# Mutations in a minibinder against a plant SKP1-like protein

The target is an SKP1-like protein from Pentapetalae, possibly one domain of it: MSITTENNEKMITLMSSDGEEFVVEEAVAAQSQTIKHLIEDGCSTEGSIPLPNVTGRVLSEVIQYCKKHSSSDDKEEKELEAWDAEFVKAADDHVALTDLMMAANFLDIKGLLDLVAQTLANMITGKSPEEVRRMWNIKNDFTPEEAEKVRKENQWAFE

The starting binder has 63 residues: MSEAKREVLKKIKKYEKEAEKNLDNLLARVAYFGLIVGSVRLLPEKDQKELSVYYNDFLEKYL

Co-folded model of the target and the binder:
Amino acid sequence: MSITTENNEKMITLMSSDGEEFVVEEAVAAQSQTIKHLIEDGCSTEGSIPLPNVTGRVLSEVIQYCKKHSSSDDKEEKELEAWDAEFVKAADDHVALTDLMMAANFLDIKGLLDLVAQTLANMITGKSPEEVRRMWNIKNDFTPEEAEKVRKENQWAFE
Amino acid sequence: MSEAKREVLKKIKKYEKEAEKNLDNLLARVAYFGLIVGSVRLLPEKDQKELSVYYNDFLEKYL
């Protein structure tokens, strides 16, 4: 009985929301449950798979994550932890981390979503709401009366 | 109201409901907060300012 060398060189093309194309191994892309389902539905056979909610810049970062995590073995756990730490440090900006989170959620990549969520949680743990607003560059400009007016004006969206 | 704004408001309500179910899971609530902020940032600036009410409410109640 021969030991089969698993060679997963089938390639697919992903197209970002701004038109950039990325050629990746199917096994790498399949870490995304969203892309995996599209492959299973036959969407990879006739050209690129469009990803309408992910820019090329963010998609390239997602692909880096998926490539690293598709090639790991049991002895590389510490290496993966160190790599993940450097990966999120390179995106050490709340906008970049939020972009990754949105992409990980859309693409259903649980490991990446958890990694980014943990990174954000570490940044905000022990901080007041005002400190978090400064970190995320968000404003709280509304009086309680003005905020309530906004809530009332938008109630239709929930019905 | 634009369709995009309506869809973001629906996401906000969904994540608020999920956060209420996950009061013992900070990681989940942080993820919901990030998804709310990210979704609002895709909207025109007028809508971003208006909808900031909702993610500020989320921040104070759940984080």

The site is largely helical. Binder helix 2 lies along a mostly hydrophobic surface that includes target M101, M102, L120, A121, I124 and W136. Helix 3 follows a more polar stretch, from target R133 through a loop to R151, and helix 1 meets the target's end near F158.

All structures and binding outcomes here come from computational prediction, and none is measured. Each mutant is built on the running best, initially the starting binder, and compared with it.

## L27→P

Is it true that L27→P boosts predicted affinity?

No, it stays level, and the mutation is set aside. In helix 2, leucine rests against target A117 and Q118, whereas proline meets Q118 and A121. Binder L26 and V30 gain contacts while L35 and V37 lose some, so the changes may cancel.

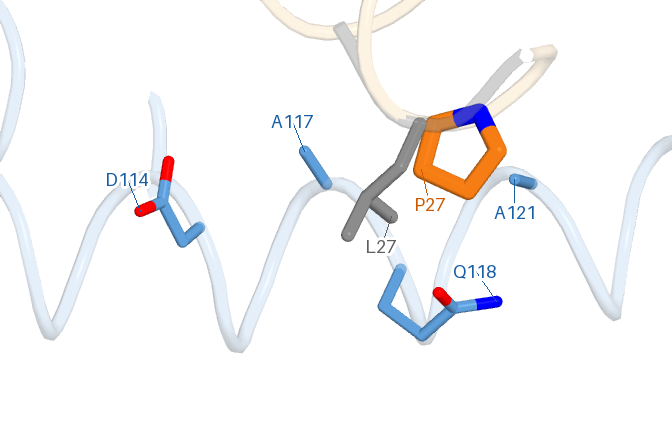
L27→P beside target D114, A117, Q118 and A121, with the old side chain gray, the new one orange and target residues blue. In every panel, a dashed line is a polar contact in that particular model; some don't hold up in repeat predictions, and the text doesn't count them.

## E50→H

Does E50→H make the predicted binding stronger, weaker or no different?

About the same, so E50 stays. This helix 3 glutamate touches target V150 and hydrogen-bonds to N154, but sits near the negative E153. Histidine only grazes target F142 and V150, perhaps trading the bond for relief from repulsion. Binder R41 also gains a salt bridge to target D99.

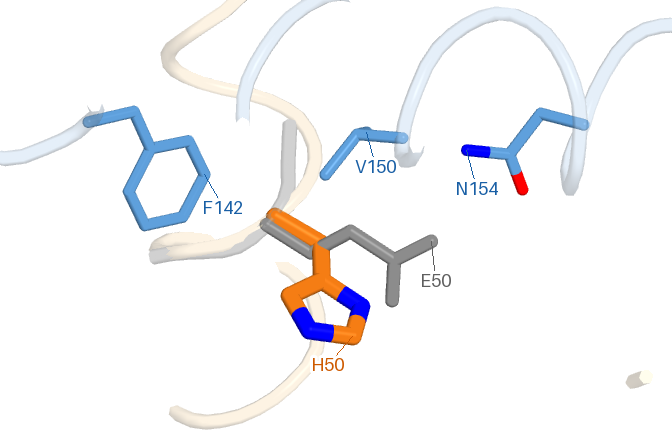
E50→H with target F142, V150 and N154.

## S39→N

What does S39→N do to complex formation?

Complex formation is predicted to be favoured, and this mutant becomes the running best. Serine in helix 2 scarcely reaches target M102, while asparagine settles against it. The longer side chain probably fills spare room beside the methionine.

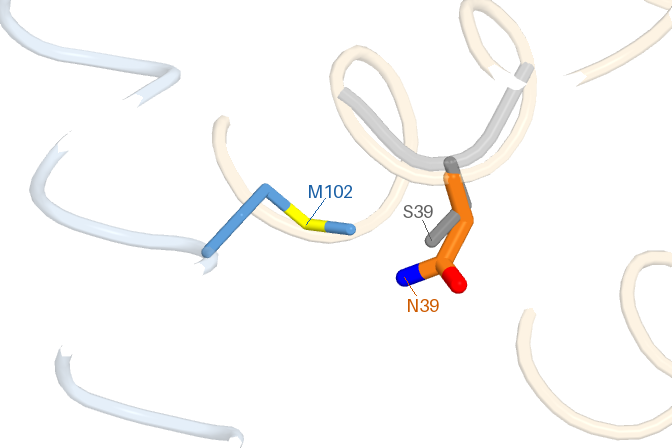
S39→N with target M102.

## R41→I

Could R41→I give the binder a tighter hold?

No, the modelled hold is looser, and R41 stays. This helix 2 arginine brushes target H94, V95, T98 and D99. Isoleucine finds no lasting contact, and binder N39 leaves target M102, although binder K13 gains a hydrogen bond to the backbone of target F158. A branched, nonpolar side chain may fit poorly here and disturb nearby packing.

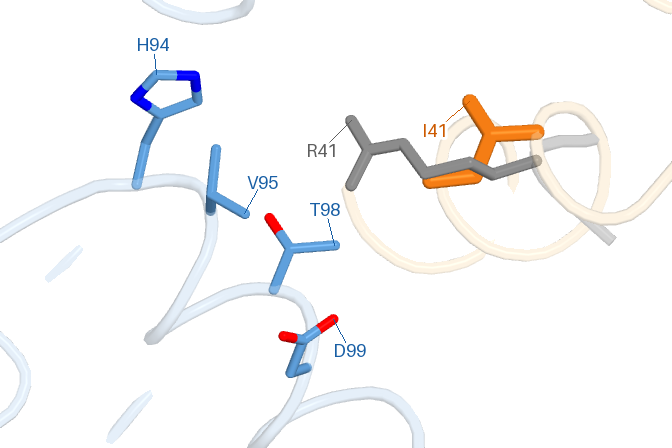
R41→I with target H94, V95, T98 and D99.

## L35→R and G38→M

How do L35→R and G38→M together change binding?

They erode predicted binding severely, and both are dropped. In helix 2, L35 lies against target M101, M102 and N105, whereas arginine offers only a hydrogen bond to N105. Binder M38 presses on target M102, which glycine hardly reaches, and binder N39 loses that contact. A charge among methionines or crowding at position 38 could be responsible.

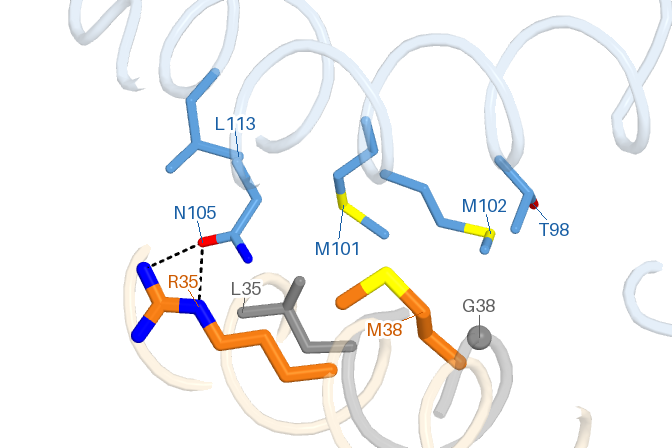
L35→R and G38→M with target T98, M101, M102, N105 and L113.

## L26→F

Is it true that L26→F raises affinity?

Yes, predicted affinity goes up, and F26 joins the running best. Leucine, early in helix 2, only skims target T125. Phenylalanine lies on target A121 and I124, plausibly covering this hydrophobic patch more fully. Meanwhile binder L63 loses target I124, and binder R41 gains a hydrogen bond to target T98.

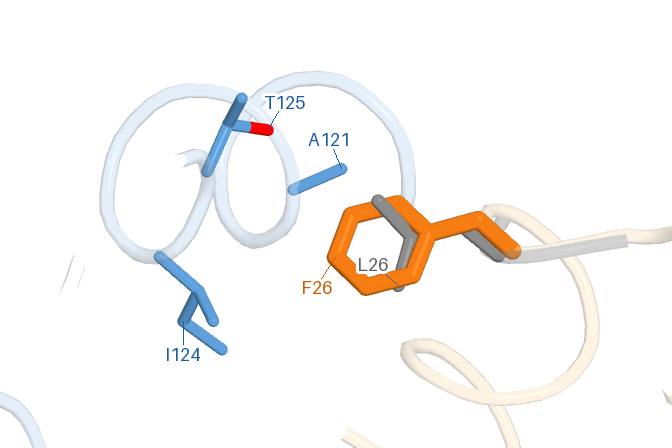
L26→F with target A121, I124 and T125.

## K13→A

Does K13→A yield a stronger binder, a weaker one or no change?

A stronger binder is predicted, and A13 is carried forward. Both side chains touch target F158 from helix 1. With alanine, binder I12 and E16 also reach that ring and binder K10 meets target W156, though binder L9 loses target A157. Removing the long lysine may let the target's aromatic end nestle against the helix.

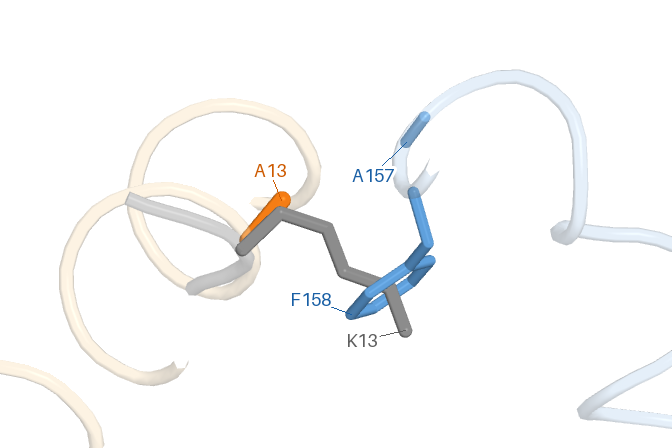
K13→A with target A157 and F158.

## D57→G

How does complex formation respond to D57→G?

It is predicted to be essentially unaffected, and D57 stays. The helix 3 aspartate forms a salt bridge with target R151, which glycine hardly touches. The bridge seems to add little, as is common when water competes for both charges.

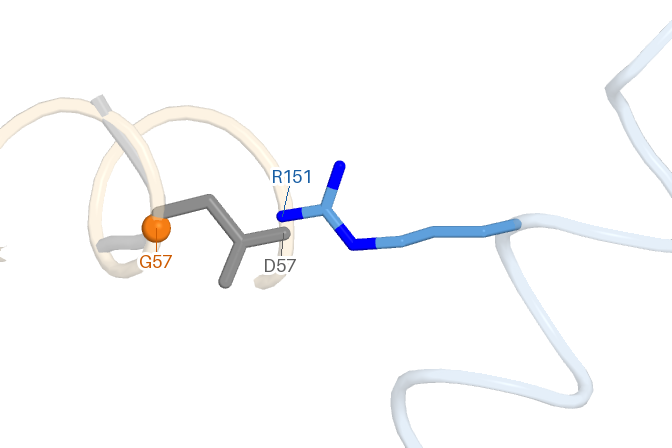
D57→G with target R151.

## R41→G and V53→Y

Could R41→G with V53→Y tighten the binder's hold?

No, the computed hold stays similar, and neither is kept. Glycine gives up the arginine's hydrogen bond to target T98 and salt bridge to D99. In helix 3, tyrosine retains valine's contacts with target F142, A147, V150 and R151 and adds a hydrogen bond to R151. Binder Y54 and D57 lose contacts, so gains and losses may balance.

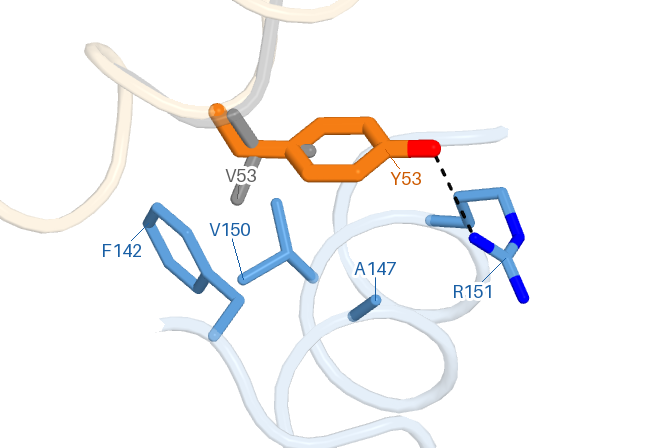
V53→Y with target F142, A147, V150 and R151.

## L27→P and Y55→E

What effect do L27→P and Y55→E have on binding?

They boost predicted binding, and both enter the running best. Proline again exchanges target A117 for A121 while keeping Q118. Glutamate in helix 3 touches target I138, as tyrosine does. Binder F33 gains target V132 and I138, while binder L42 loses target M102.

Removing the bulky tyrosine may make room for F33. Proline alone is neutral in the starting binder, but its surroundings now differ, so the credit belongs to the pair.

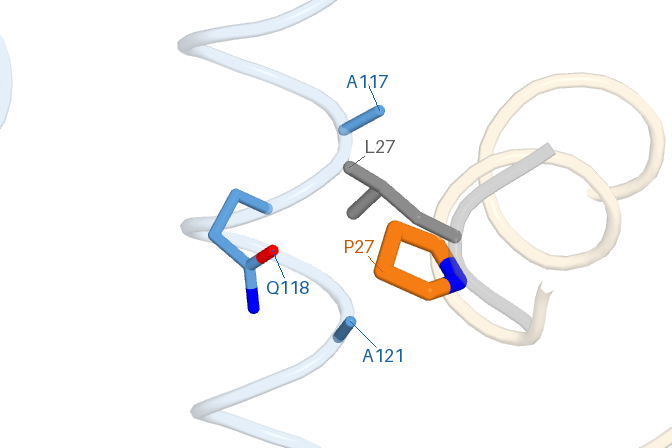
L27→P with target A117, Q118 and A121.

## E50→Q

Is it true that E50→Q improves affinity?

No, predicted affinity stays level, and E50 remains. Glutamine still leans on target V150 and removes the like charge beside E153, but loses the hydrogen bond to N154. As with histidine, these effects may offset each other.

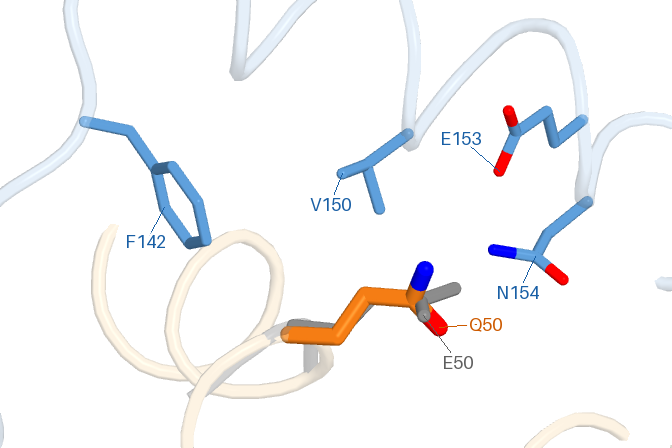
E50→Q with target F142, V150, E153 and N154.

## D57→G alongside P27 and E55

In this background, does D57→G strengthen binding, weaken it or change nothing?

The prediction is again no real change, and D57 stays. The salt bridge to target R151 disappears, while the backbone of binder V53 hydrogen-bonds to that arginine and binder N56 to target N140. These bonds may compensate, though the earlier mutant is level without gaining them.

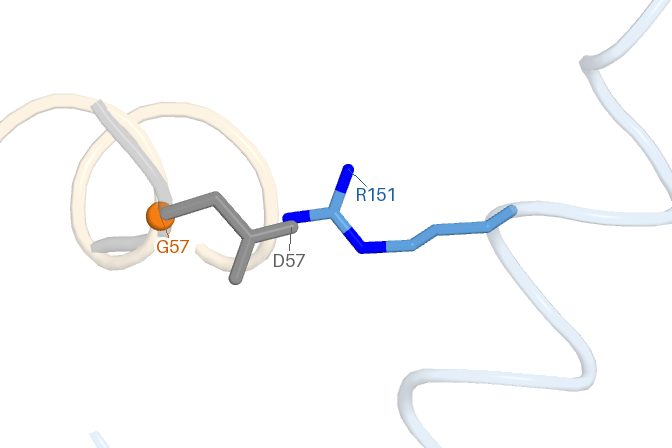
D57→G with target R151.

## L9→V and K10→R

What happens to complex formation with L9→V and K10→R?

It is predicted to stay much the same, and neither is adopted. In helix 1, position 9 still touches target N154 and W156, and position 10 still meets W156. Nearby contacts shuffle, with binder E50 and Y54 losing hydrogen bonds to target N154. Each mutation preserves its side chain's character, which may explain the tolerance.

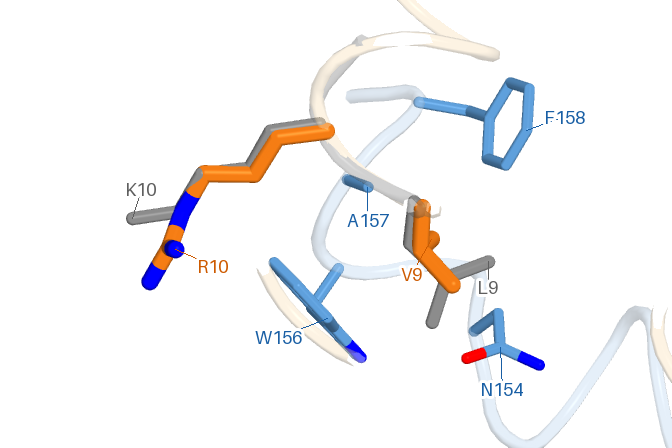
L9→V and K10→R with target N154, W156, A157 and F158.

## G34→V and K49→R

Could G34→V and K49→R give a tighter hold?

Yes, the modelled hold is tighter, and this mutant becomes the running best. Glycine in helix 2 scarcely meets target T98 and M101, whereas valine fits among T98, M101, L120 and W136. In helix 3, lysine only brushes target D141, while arginine forms a salt bridge with it and rests on F142.

Binder Y15 and N56 also gain hydrogen bonds, to target N105 and N140 respectively. Filling a hydrophobic hollow and pairing charges could both help, but their shares cannot be separated.

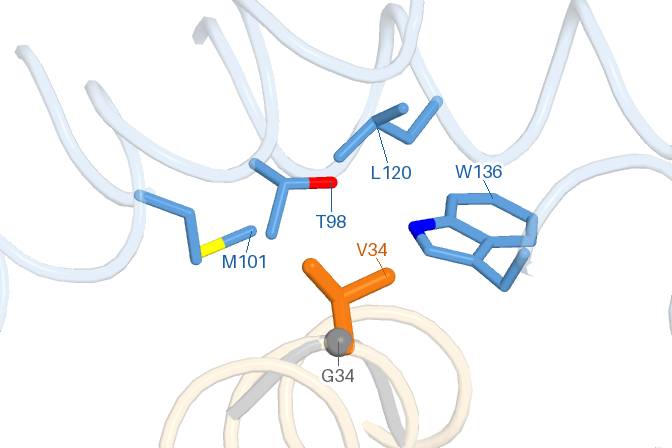
G34→V with target T98, M101, L120 and W136.

## E16→Y and E50→L

How do E16→Y and E50→L alter binding?

They leave predicted binding about as it is, and both are set aside. Tyrosine in helix 1 touches target F158, as glutamate does. Leucine sheds the like charge near target E153, but loses the bond to N154 and only grazes V150. Neither seems to turn its greater hydrophobicity into useful packing.

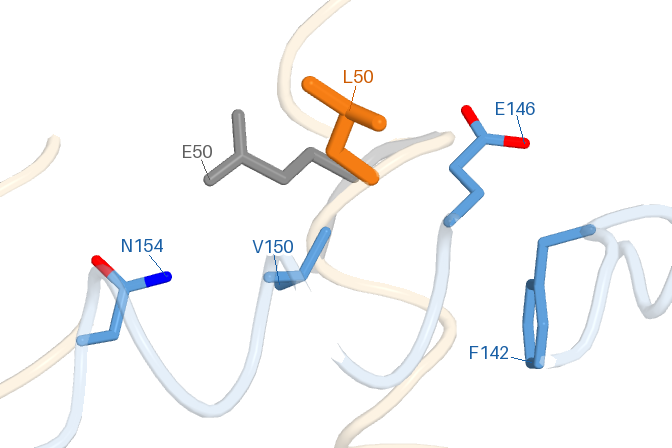
E50→L with target F142, E146, V150 and N154.

## L35→I and R49→W

Is it true that L35→I with R49→W increases affinity?

No, computed affinity stays level, and the running best stands. Isoleucine preserves leucine's contacts with target M101, M102 and N105. Tryptophan replaces the salt bridge to target D141 with a hydrogen bond, keeps F142 and adds E146. Both seem adequate substitutes, despite lost contacts at binder Y15, N39 and Y54.

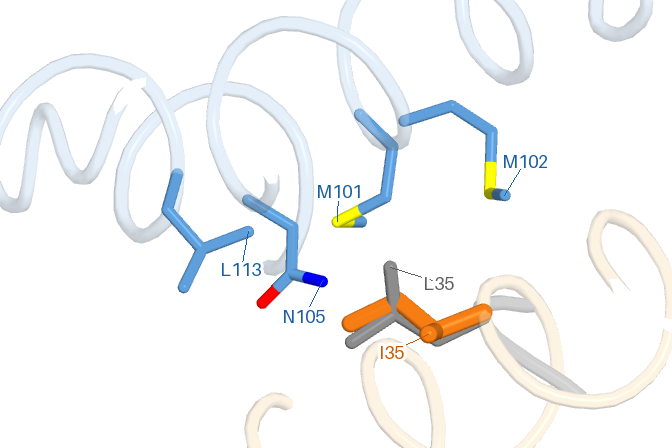
L35→I with target M101, M102, N105 and L113.

## A31→V

Does A31→V make the binder stronger, weaker or no different?

No clear difference is predicted, so A31 stays. Alanine in helix 2 touches target M101, and valine extends to L113 and A117 as well. Binder Y15 loses its bond to target N105 and binder P27 leaves target Q118, possibly cancelling the gain.

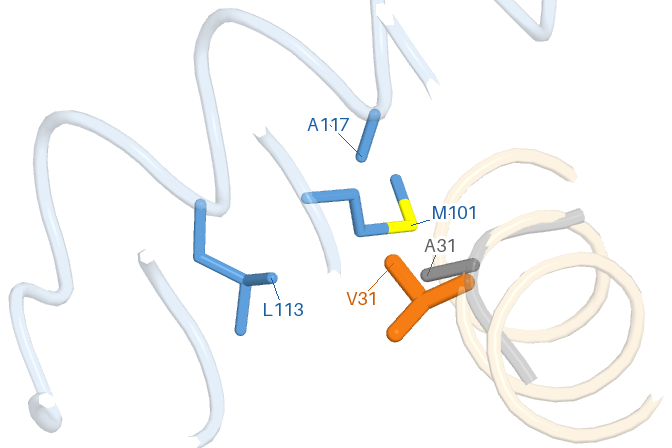
A31→V with target M101, L113 and A117.

## L63→F

What is the expected outcome of L63→F for complex formation?

It is predicted to be largely unaffected, and L63 stays. At the binder's tip, leucine hardly reaches target I124, while phenylalanine lies against I124 and V132. Binder L59 and E60 lose target P129, and binder R41 loses a bond to the backbone of target N137, so the ring may merely redistribute contact.

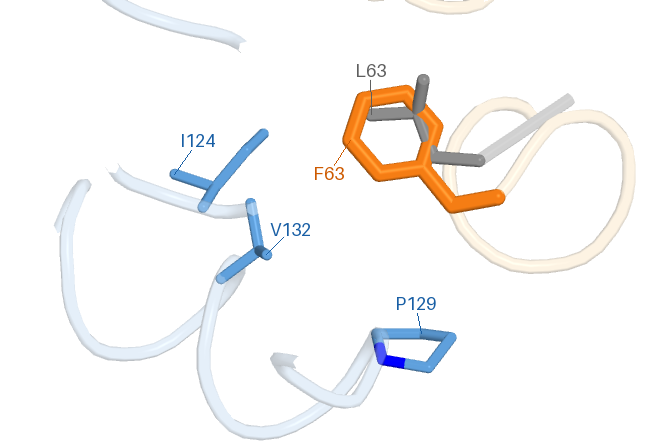
L63→F with target I124, P129 and V132.

## The overall best

The overall best carries K13→A, L26→F, L27→P, G34→V, S39→N, K49→R and Y55→E, and is predicted to bind far better than the starting binder, with a confidently modelled interface.

Its sequence is: MSEAKREVLKKIAKYEKEAEKNLDNFPARVAYFVLIVGNVRLLPEKDQRELSVYENDFLEKYL

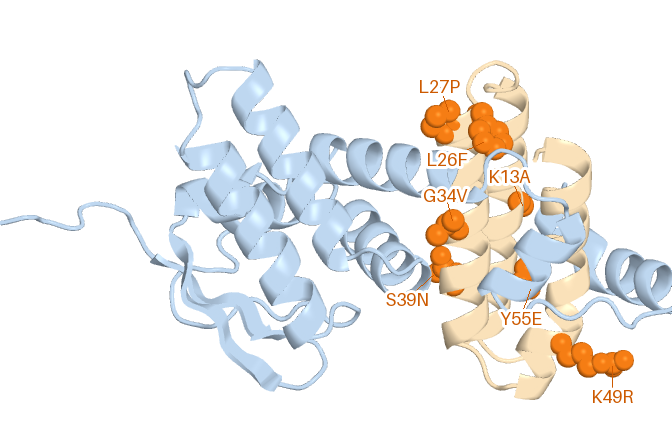
The final complex, with the target pale blue, the binder pale orange and side chains that differ from the start as orange spheres.

## What does this target want from a binder?

The predictions favor a well-filled hydrophobic face on helix 2. Binder F26 and V30 cover target A121 and I124, binder F33, V34 and V37 gather around target W136, and leucine or isoleucine at 35 lies on target M101 and M102. An aromatic ring at 26 and asparagine at 39 each help alone. V34 is supported only together with R49, and P27 only together with E55.

On helix 1, they favor a small side chain at 13, apparently letting its neighbors reach target W156 and F158. On helix 3, binder V53 and L59 supply nonpolar packing, binder R49 pairs with target D141, and binder N56 and E60 make polar contacts with target R133. Binder position 50 accepts varied side chains, and the salt bridge from 57 appears dispensable.

The predictions argue against isoleucine at binder position 41 and, most strongly, against arginine at 35 combined with methionine at 38. Extra bulk at 31 or 63 brings no expected benefit, probably because its new contacts come at the cost of existing ones.